The binder covers a surface of QueH, the epoxyqueuosine reductase of Acinetobacter baylyi, where several loops meet neighbouring helices. Basic side chains are plentiful here, interspersed with aromatic and aliphatic ones. All structures and outcomes below are model predictions rather than measurements, and experiments might show different effects.

The target sequence is: MSKPRIKLKLPDNADKLLLHSCCAPCSGEVMETLLYSGIDYSIFFYNPNIHPVKEYLIRKEENIRFAEKHNIPFIDCDYDTDNWFERAKGMENEPEKGIRCTMCFDMRFERAALYAYENGFKVFSSSLGISRWKNMEQINDCGIRAASHYPDIHYWDYNWRKNGGATRMLEISKREEFYQQEYCGCVYSLRDTNRWRMSQGRDRIQLGVKFYSASDPD

The starting design, a 68-residue minibinder, is: MKNYTKKQREQAEEAYELIKKDVRPNGIPTSNVKTPDDALELLAGPDDPEDNEEFAETFLKRLKEEAK

In silico complex, binder last:
């Protein structure tokens, strides 16, 4: 049995939170813990790193349905992949959790910090750090750096895995039957994952098969 | 330097063998688990011992359920 939740408070006595979200399985526990805590928040969905567009739409639609279930405002940002690829030039062969991933987090958190500054949010955070498959220090460093560009903007680096959070994430994802991603999101992560799978005699990832009929990925 | 217990190593090896066979439990991501050491780090590496143990037991249970 997972541990019971504890009630959280926003830093700086802020009255609302801007929560960057990428994948529903990661965000489900964070969103429920925020609700349990009585924290007012909005979902900020900016993820130009998710390729191809079919995968992007699946992940976005999953976030929307869970936000709607809980009456949480959903901020649907641009899918400006051209800008993402421009910033990724020269990083195509960097390993997972390396400088390409730093750039990817920077790009997304820079946009979240700007939105927070322009729209009256004093605090923002991200569900990305709940993932045991990512580097929480790397993510938090990017969030703190993005916040530092604006007066009175705070990146909340709370460890969402604590007090049973990582385990509740698994339980919620099962309960809600969330779409389960098989790679981080970018085409280079997909490429590397497929290379590994094929080296083990396995098929390439069948994008979206659970949610769509058998169609070509792209 | 992390010093993993025998139980942690056994859990990680069991999880890795299921992931390697393309067992994909509903609601549990398996990306980036490419070696036995990746599985060990996933299950026992990042958090306090109690949180790691709770996660490892739940994750492995879910893998075993999906493999049936």
């Amino acid at each position: 049995m997972s541990k019971p939740r504890i009630k959280l408070k926003l830093p700086d006595n802020a009255d609302k939170l801007l929560l960057h979200s990428c994948c529903a399985p990661c965000s489900g526990e964070v969103m429920e813990t925020l609700l349990y805590s009585g924290i007012d928040y909005s979902i900020f969905f900016y993820n130009p790193n998710i390729h191809p567009v079919k995968e992007y739409l699946i992940r976005k639609e999953e976030n929307i349905r869970f936000a709607e279930k809980h009456n949480i405002p959903f901020i649907d940002c641009d899918y400006d992949t051209d800008n993402w690829f421009e910033r990724a030039k020269g990083m195509e062969n960097e390993p997972e959790k390396g400088i390409r991933c730093t750039m990817c987090f920077d790009m997304r958190f820079e946009r979240a910090a700007l939105y927070a500054y322009e729209n009256g949010f004093k605090v923002f955070s991200s569900s990305l750090g709940i993932s045991r498959w990512k580097n929480m220090e790397q993510i938090n460093d990017c969030g703190i750096r993005a916040a530092s560009h604006y007066p009175d903007i705070h990146y909340w680096d709370y460890n969402w895995r604590k007090n049973g959070g990582a385990t509740r994430m698994l339980e919620i994802s099962k309960r809600e039957e969330f779409y389960q991603q098989e790679y981080c999101g970018c085409v280079y992560s997909l490429r590397d994952t497929n290379r590994w799978r094929m080296s083990q005699g396995r098929d390439r990832i069948q994008l979206g098969v659970k949610f769509y009929s058998a169609s070509d990925p792209d | 330097m992390k010093n993993y217990t025998k139980k942690q190593r056994e859990q990680a090896e069991e999880a890795y063998e299921l992931i390697k066979k393309d067992v994909r439990p509903n609601g549990i991501p398996t990306s980036n688990v490419k070696t036995p050491d990746d599985a060990l780090e996933l299950l026992a590496g990042p958090d306090d011992p109690e949180d790691n143990e709770e996660f490892a037991e739940t994750f492995l249970k879910r893998l075993k359920e999906e493999a049936k």

At the outset, the long loop after the binder's first helix lies against target Trp133, Gln180 and Glu182. Its second helix meets target Arg132, and its third runs along target Thr167 and Leu170. Each trial edits the reference, meaning the best design so far, and is compared with it.

## Trial 1: Two aromatic side chains

The binder edits Tyr16Trp and Lys34Tyr leave predicted binding about the same. Tyr16, in the first helix, only grazes target Trp196, whereas the larger tryptophan rests against it. In the long loop, Tyr34 preserves the lysine's packing on that same residue and adds a backbone hydrogen bond. Losses elsewhere, including the salt bridge from binder Arg24 to target Glu182, may offset these gains. The starting design remains the reference.

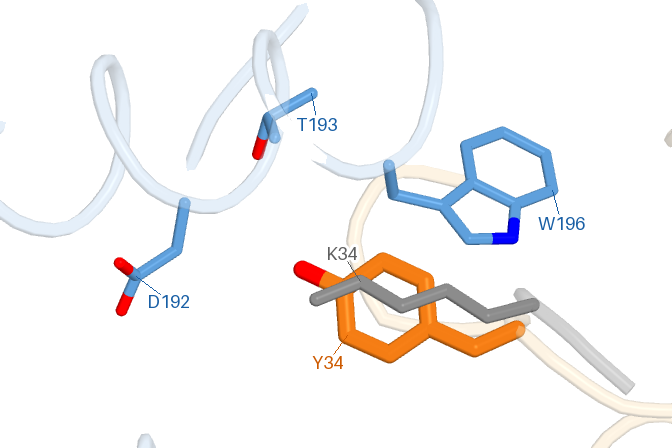
Lys34Tyr is shown with the old side chain in gray, the new one in orange, and target Asp192, Thr193 and Trp196 in blue. Each close-up shows one of several predicted models, with close polar atoms joined by dashes; the description keeps to bonds found in a majority of the models.

## Trial 2: Branched residues in the long loop

Together, Pro25Val and Val33Ile are predicted to strengthen binding. Binder Pro25 has no stable contact, and its replacement just reaches target Leu170. Val33 skims target Trp133 and Trp196, while isoleucine, one carbon larger, packs against the Trp133 ring. Binder Asn26 also gains a hydrogen bond to the backbone of target Phe178. Better hydrophobic packing or release of the proline's constraint could be responsible. Both edits enter the reference.

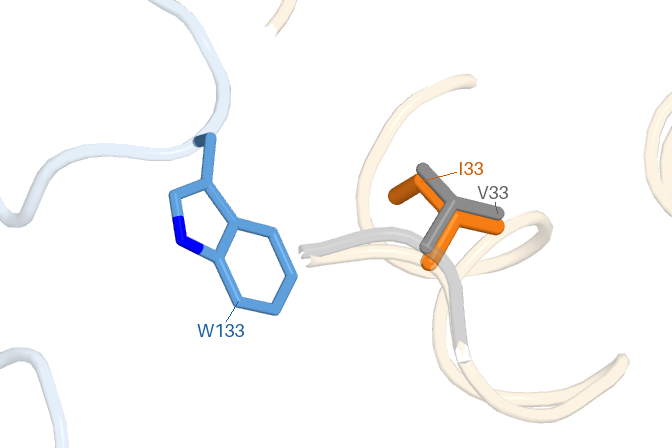
Val33Ile is shown beside target Trp133.

## Trial 3: Glycine between helices

Pro46Gly makes no appreciable difference to predicted binding. In the loop between the binder's second and third helices, proline brushes target Arg161 and glycine brushes target Arg132. Such marginal contact suggests that little depends on the proline ring. The edit is not kept.

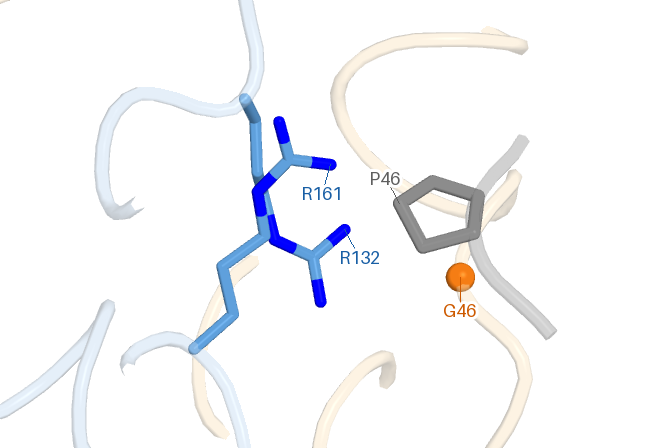
Pro46Gly is shown with target Arg132 and Arg161.

## Trial 4: Rings at positions 27 and 42

With Gly27His and Leu42Tyr, the design is neither a better nor a poorer predicted binder. In the long loop, histidine settles against target Pro25 and Met169, which glycine hardly reaches. In the second helix, tyrosine repeats the leucine's packing and backbone hydrogen bond with target Arg132. Binder Asn26 loses its bond to target Phe178, perhaps cancelling the added packing. Neither edit is retained.

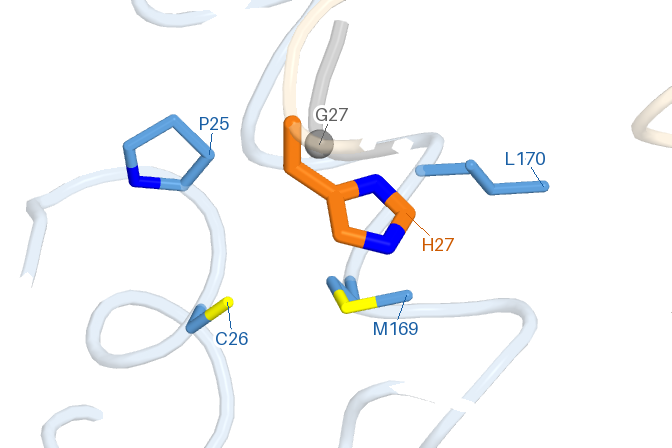
Gly27His is shown among target Pro25, Cys26, Met169 and Leu170.

## Trial 5: An alanine and two glutamates

Ser31Ala, Asn32Glu and Asp38Glu give a better predicted binder. In the long loop, Asn32 simply lies against target Trp133. The longer glutamate hydrogen-bonds to target Trp133, Ser189, Thr193 and the backbone of Cys184, and extends its packing to Tyr183 and Thr193. A carboxylate suits such a cluster of hydrogen-bond donors.

Binder Ala31 trades the serine's glancing contacts for packing on target Ile205, while Glu38, in the second helix, meets target Trp133 as the aspartate does. The Glu32 network is a plausible explanation, although this trial cannot separate the edits. All three are carried forward.

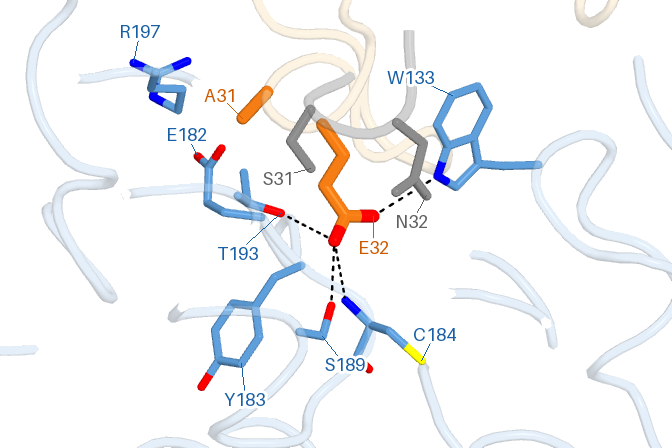
Asn32Glu and Ser31Ala are shown with target Trp133, Glu182, Tyr183, Cys184, Ser189, Thr193 and Arg197.

## Trial 6: Charge at position 62

Arg62Gln, in the third helix, is predicted to strengthen binding. Both residues hydrogen-bond to the backbone of target Leu170 and lie against target Lys174. Glutamine does so without placing a positive charge beside the lysine, so relief of repulsion is a likely cause. Along the same helix, binder Glu54 regains a bond to the backbone of target Ser2, and binder Thr58 packs against target Leu170. This design becomes the reference.

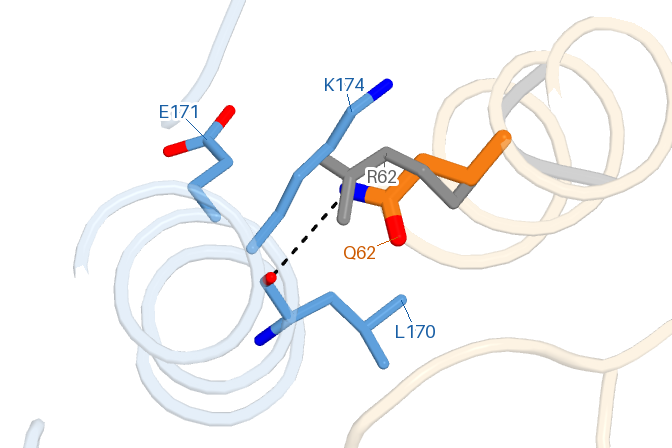
Arg62Gln is shown beside target Leu170, Glu171 and Lys174.

## Trial 7: Small changes along the loop

Predicted binding holds level after Ile28Val, Ala31Ser and Thr35Ser. The shorter valine gives up the isoleucine's packing on target Met169 and its backbone hydrogen bond to target Gln180. Binder Ser31 still meets target Ile205 and adds a hydrogen bond to Glu182, possibly in compensation. Position 35 makes no lasting contact in either form. The reference is unchanged.

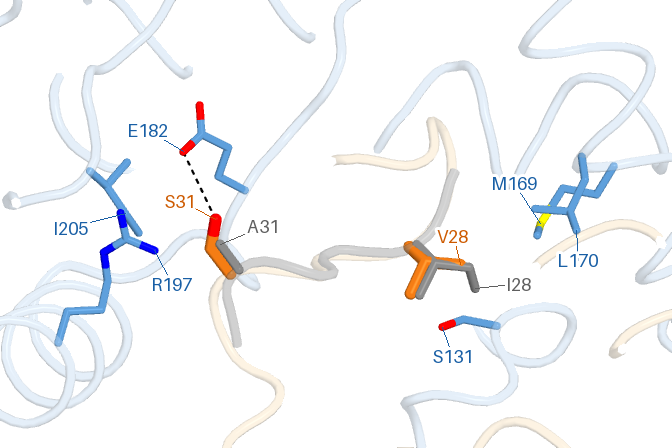
Ala31Ser and Ile28Val are shown with target Ser131, Met169, Leu170, Glu182, Arg197 and Ile205.

## Trial 8: An amide at position 31

Ala31Asn yields a comparable predicted binder. Asparagine keeps the alanine's contact with target Ile205 and hydrogen-bonds to target Glu182, Arg197 and Arg202, but binder Ile19 and Val25 lose backbone bonds to the target. Polar groups must also shed water to pair, which may explain why the new bonds bring no net benefit. Alanine stays.

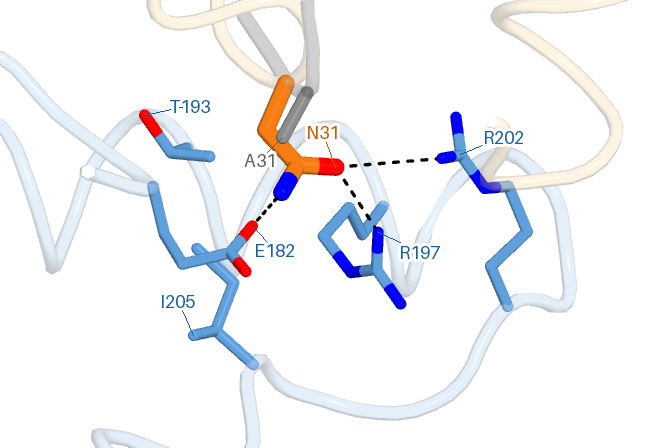
Ala31Asn is shown among target Glu182, Thr193, Arg197, Arg202 and Ile205.

## Trial 9: Along the third helix

Asp51Gln, Asn52Glu and Phe55Thr are predicted to weaken binding greatly. Neutral Gln51 still bonds to the target backbone but loses the aspartate's salt bridge to target Lys3. Glu52 lacks the asparagine's hydrogen bond to target Arg132. Thr55 adds a hydrogen bond to target Thr167, yet forfeits the phenyl ring's packing across target Arg132, Ala166 and Leu170. Any of these losses could contribute, and the edits are discarded.

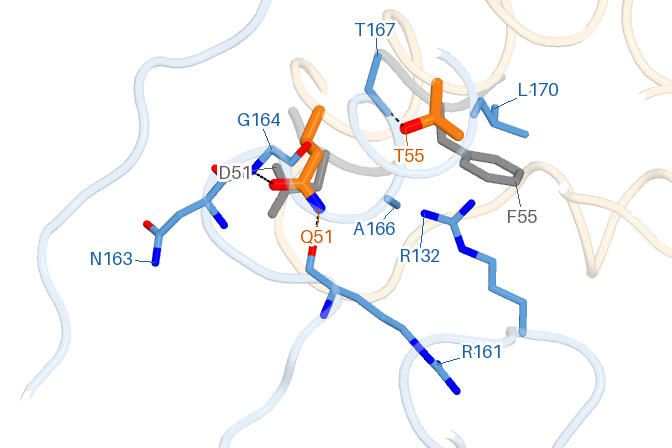
Asp51Gln and Phe55Thr are shown with target Arg132, Arg161, Asn163, Gly164, Ala166, Thr167 and Leu170.

## Trial 10: Edits in both loops

Combining Ile28Val, Ala31Ser and Pro46Phe produces a slightly poorer predicted binder. Position 28 exchanges target Met169 and Gln180 for Trp133, and position 31 leaves target Ile205 to bond with Glu182 and Arg197. Phe46 extends the proline's packing on target Arg132 to Arg161. The first two edits are tolerated in trial 7, hinting that phenylalanine fits this combination less well, but the contacts offer no clear cause. The reference stands.

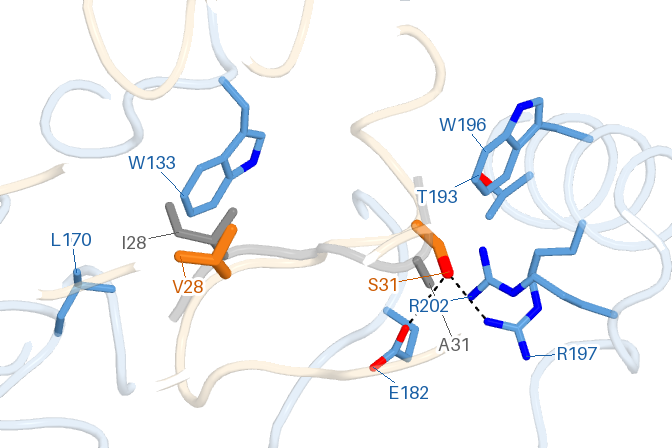
Ala31Ser and Ile28Val are shown with target Trp133, Leu170, Glu182, Thr193, Trp196, Arg197 and Arg202.

## Trial 11: Positions 42 and 55

Leu42Asp with Phe55Trp makes a far poorer predicted binder. Asp42 retains the backbone bond to target Arg132 and contact with Trp133, but loses the leucine's packing on the arginine. Trp55 keeps all the phenylalanine's partners and adds target Trp133. These local changes seem too modest for the outcome. Burying a charge may be costly, or the larger ring may shift the binder, whose Val25 and Gly27 lose backbone bonds to target Gln180. Both edits are dropped.

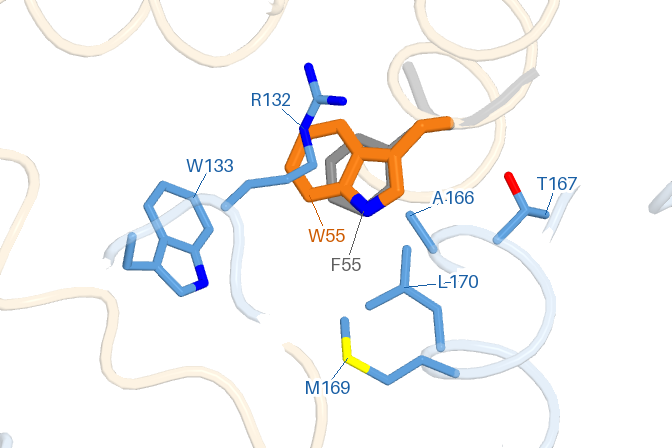
Phe55Trp is shown among target Arg132, Trp133, Ala166, Thr167, Met169 and Leu170.

## Trial 12: Glutamine in the long loop

Pro29Gln is predicted to leave binding essentially unchanged. Proline rests on target Trp133 and Glu182, and glutamine on target Glu182 and Tyr183. One aromatic neighbour apparently substitutes for another, and the reference keeps its proline.

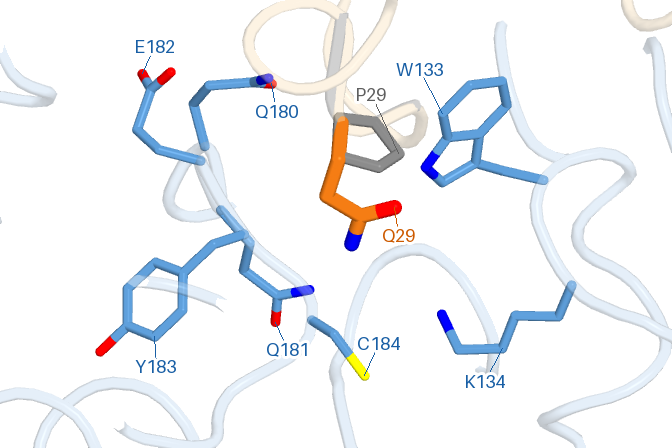
Pro29Gln is shown with target Trp133, Lys134 and Gln180 through Cys184.

## Trial 13: Replacing two carboxylates

Glu32Leu and Asp51Thr are predicted to weaken binding. Leucine preserves the packing on target Trp133, Tyr183 and Thr193, but its side chain cannot form the glutamate's hydrogen bonds. Threonine loses the aspartate's salt bridge to target Lys3 and its bonds to the backbone of target Asn163 and Gly164. Polar pairing probably matters at one or both sites. Neither edit is adopted.

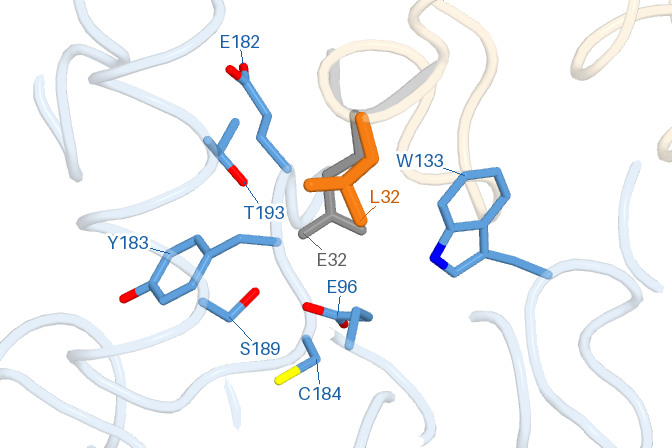
Glu32Leu is shown with target Glu96, Trp133, Glu182, Tyr183, Cys184, Ser189 and Thr193.

## Trial 14: Larger residues at positions 44 and 51

Ala44Tyr and Asp51Glu have little effect on predicted binding. Position 44, in the second helix, only grazes target Arg132 with either side chain. Glu51 maintains the aspartate's links to target Lys3, Asn163 and Gly164, suggesting that either acid can serve here. The edits are not carried forward.

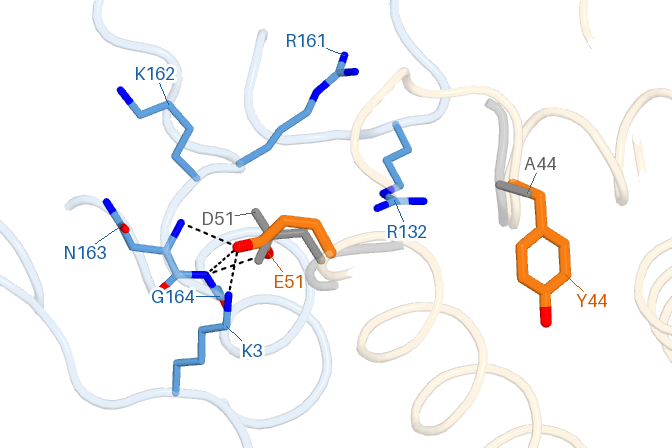
Asp51Glu and Ala44Tyr are shown with target Lys3, Arg132 and Arg161 through Gly164.

## What the predictions favor

The best design comes from trial 6 and carries Pro25Val, Ser31Ala, Asn32Glu, Val33Ile, Asp38Glu and Arg62Gln. It is a far better predicted binder than the start, and its interface is modelled with confidence.

Its sequence is: MKNYTKKQREQAEEAYELIKKDVRVNGIPTAEIKTPDEALELLAGPDDPEDNEEFAETFLKQLKEEAK

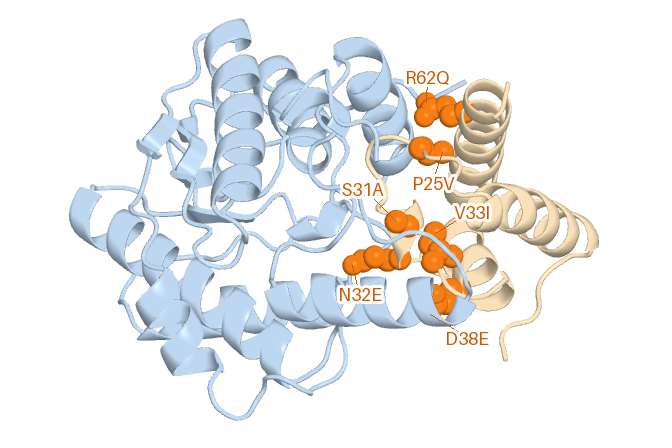
The whole final complex is shown with the target in pale blue, the binder in pale orange, and side chains that differ from the start as orange spheres.

In the binder's long loop, the predictions favor glutamate at position 32, among the donors around target Ser189 and Thr193, and a hydrophobic residue such as isoleucine at 33, against target Trp133. In the helices, they favor leucine at 42 and phenylalanine at 55 to cover the patch formed by target Arg132, Trp133 and Leu170, an acid at 51 facing target Lys3, and neutral glutamine at 62 beside target Lys174. Of these preferences, only the last rests on an isolated edit.

The combinations to avoid are those that remove the acids at binder positions 32 and 51, or that resize Phe55 while adding or removing charge nearby. Extra bulk or hydrogen bonds at binder positions 16, 27, 31, 34, 44 and 46 bring no predicted advantage in the variants tried.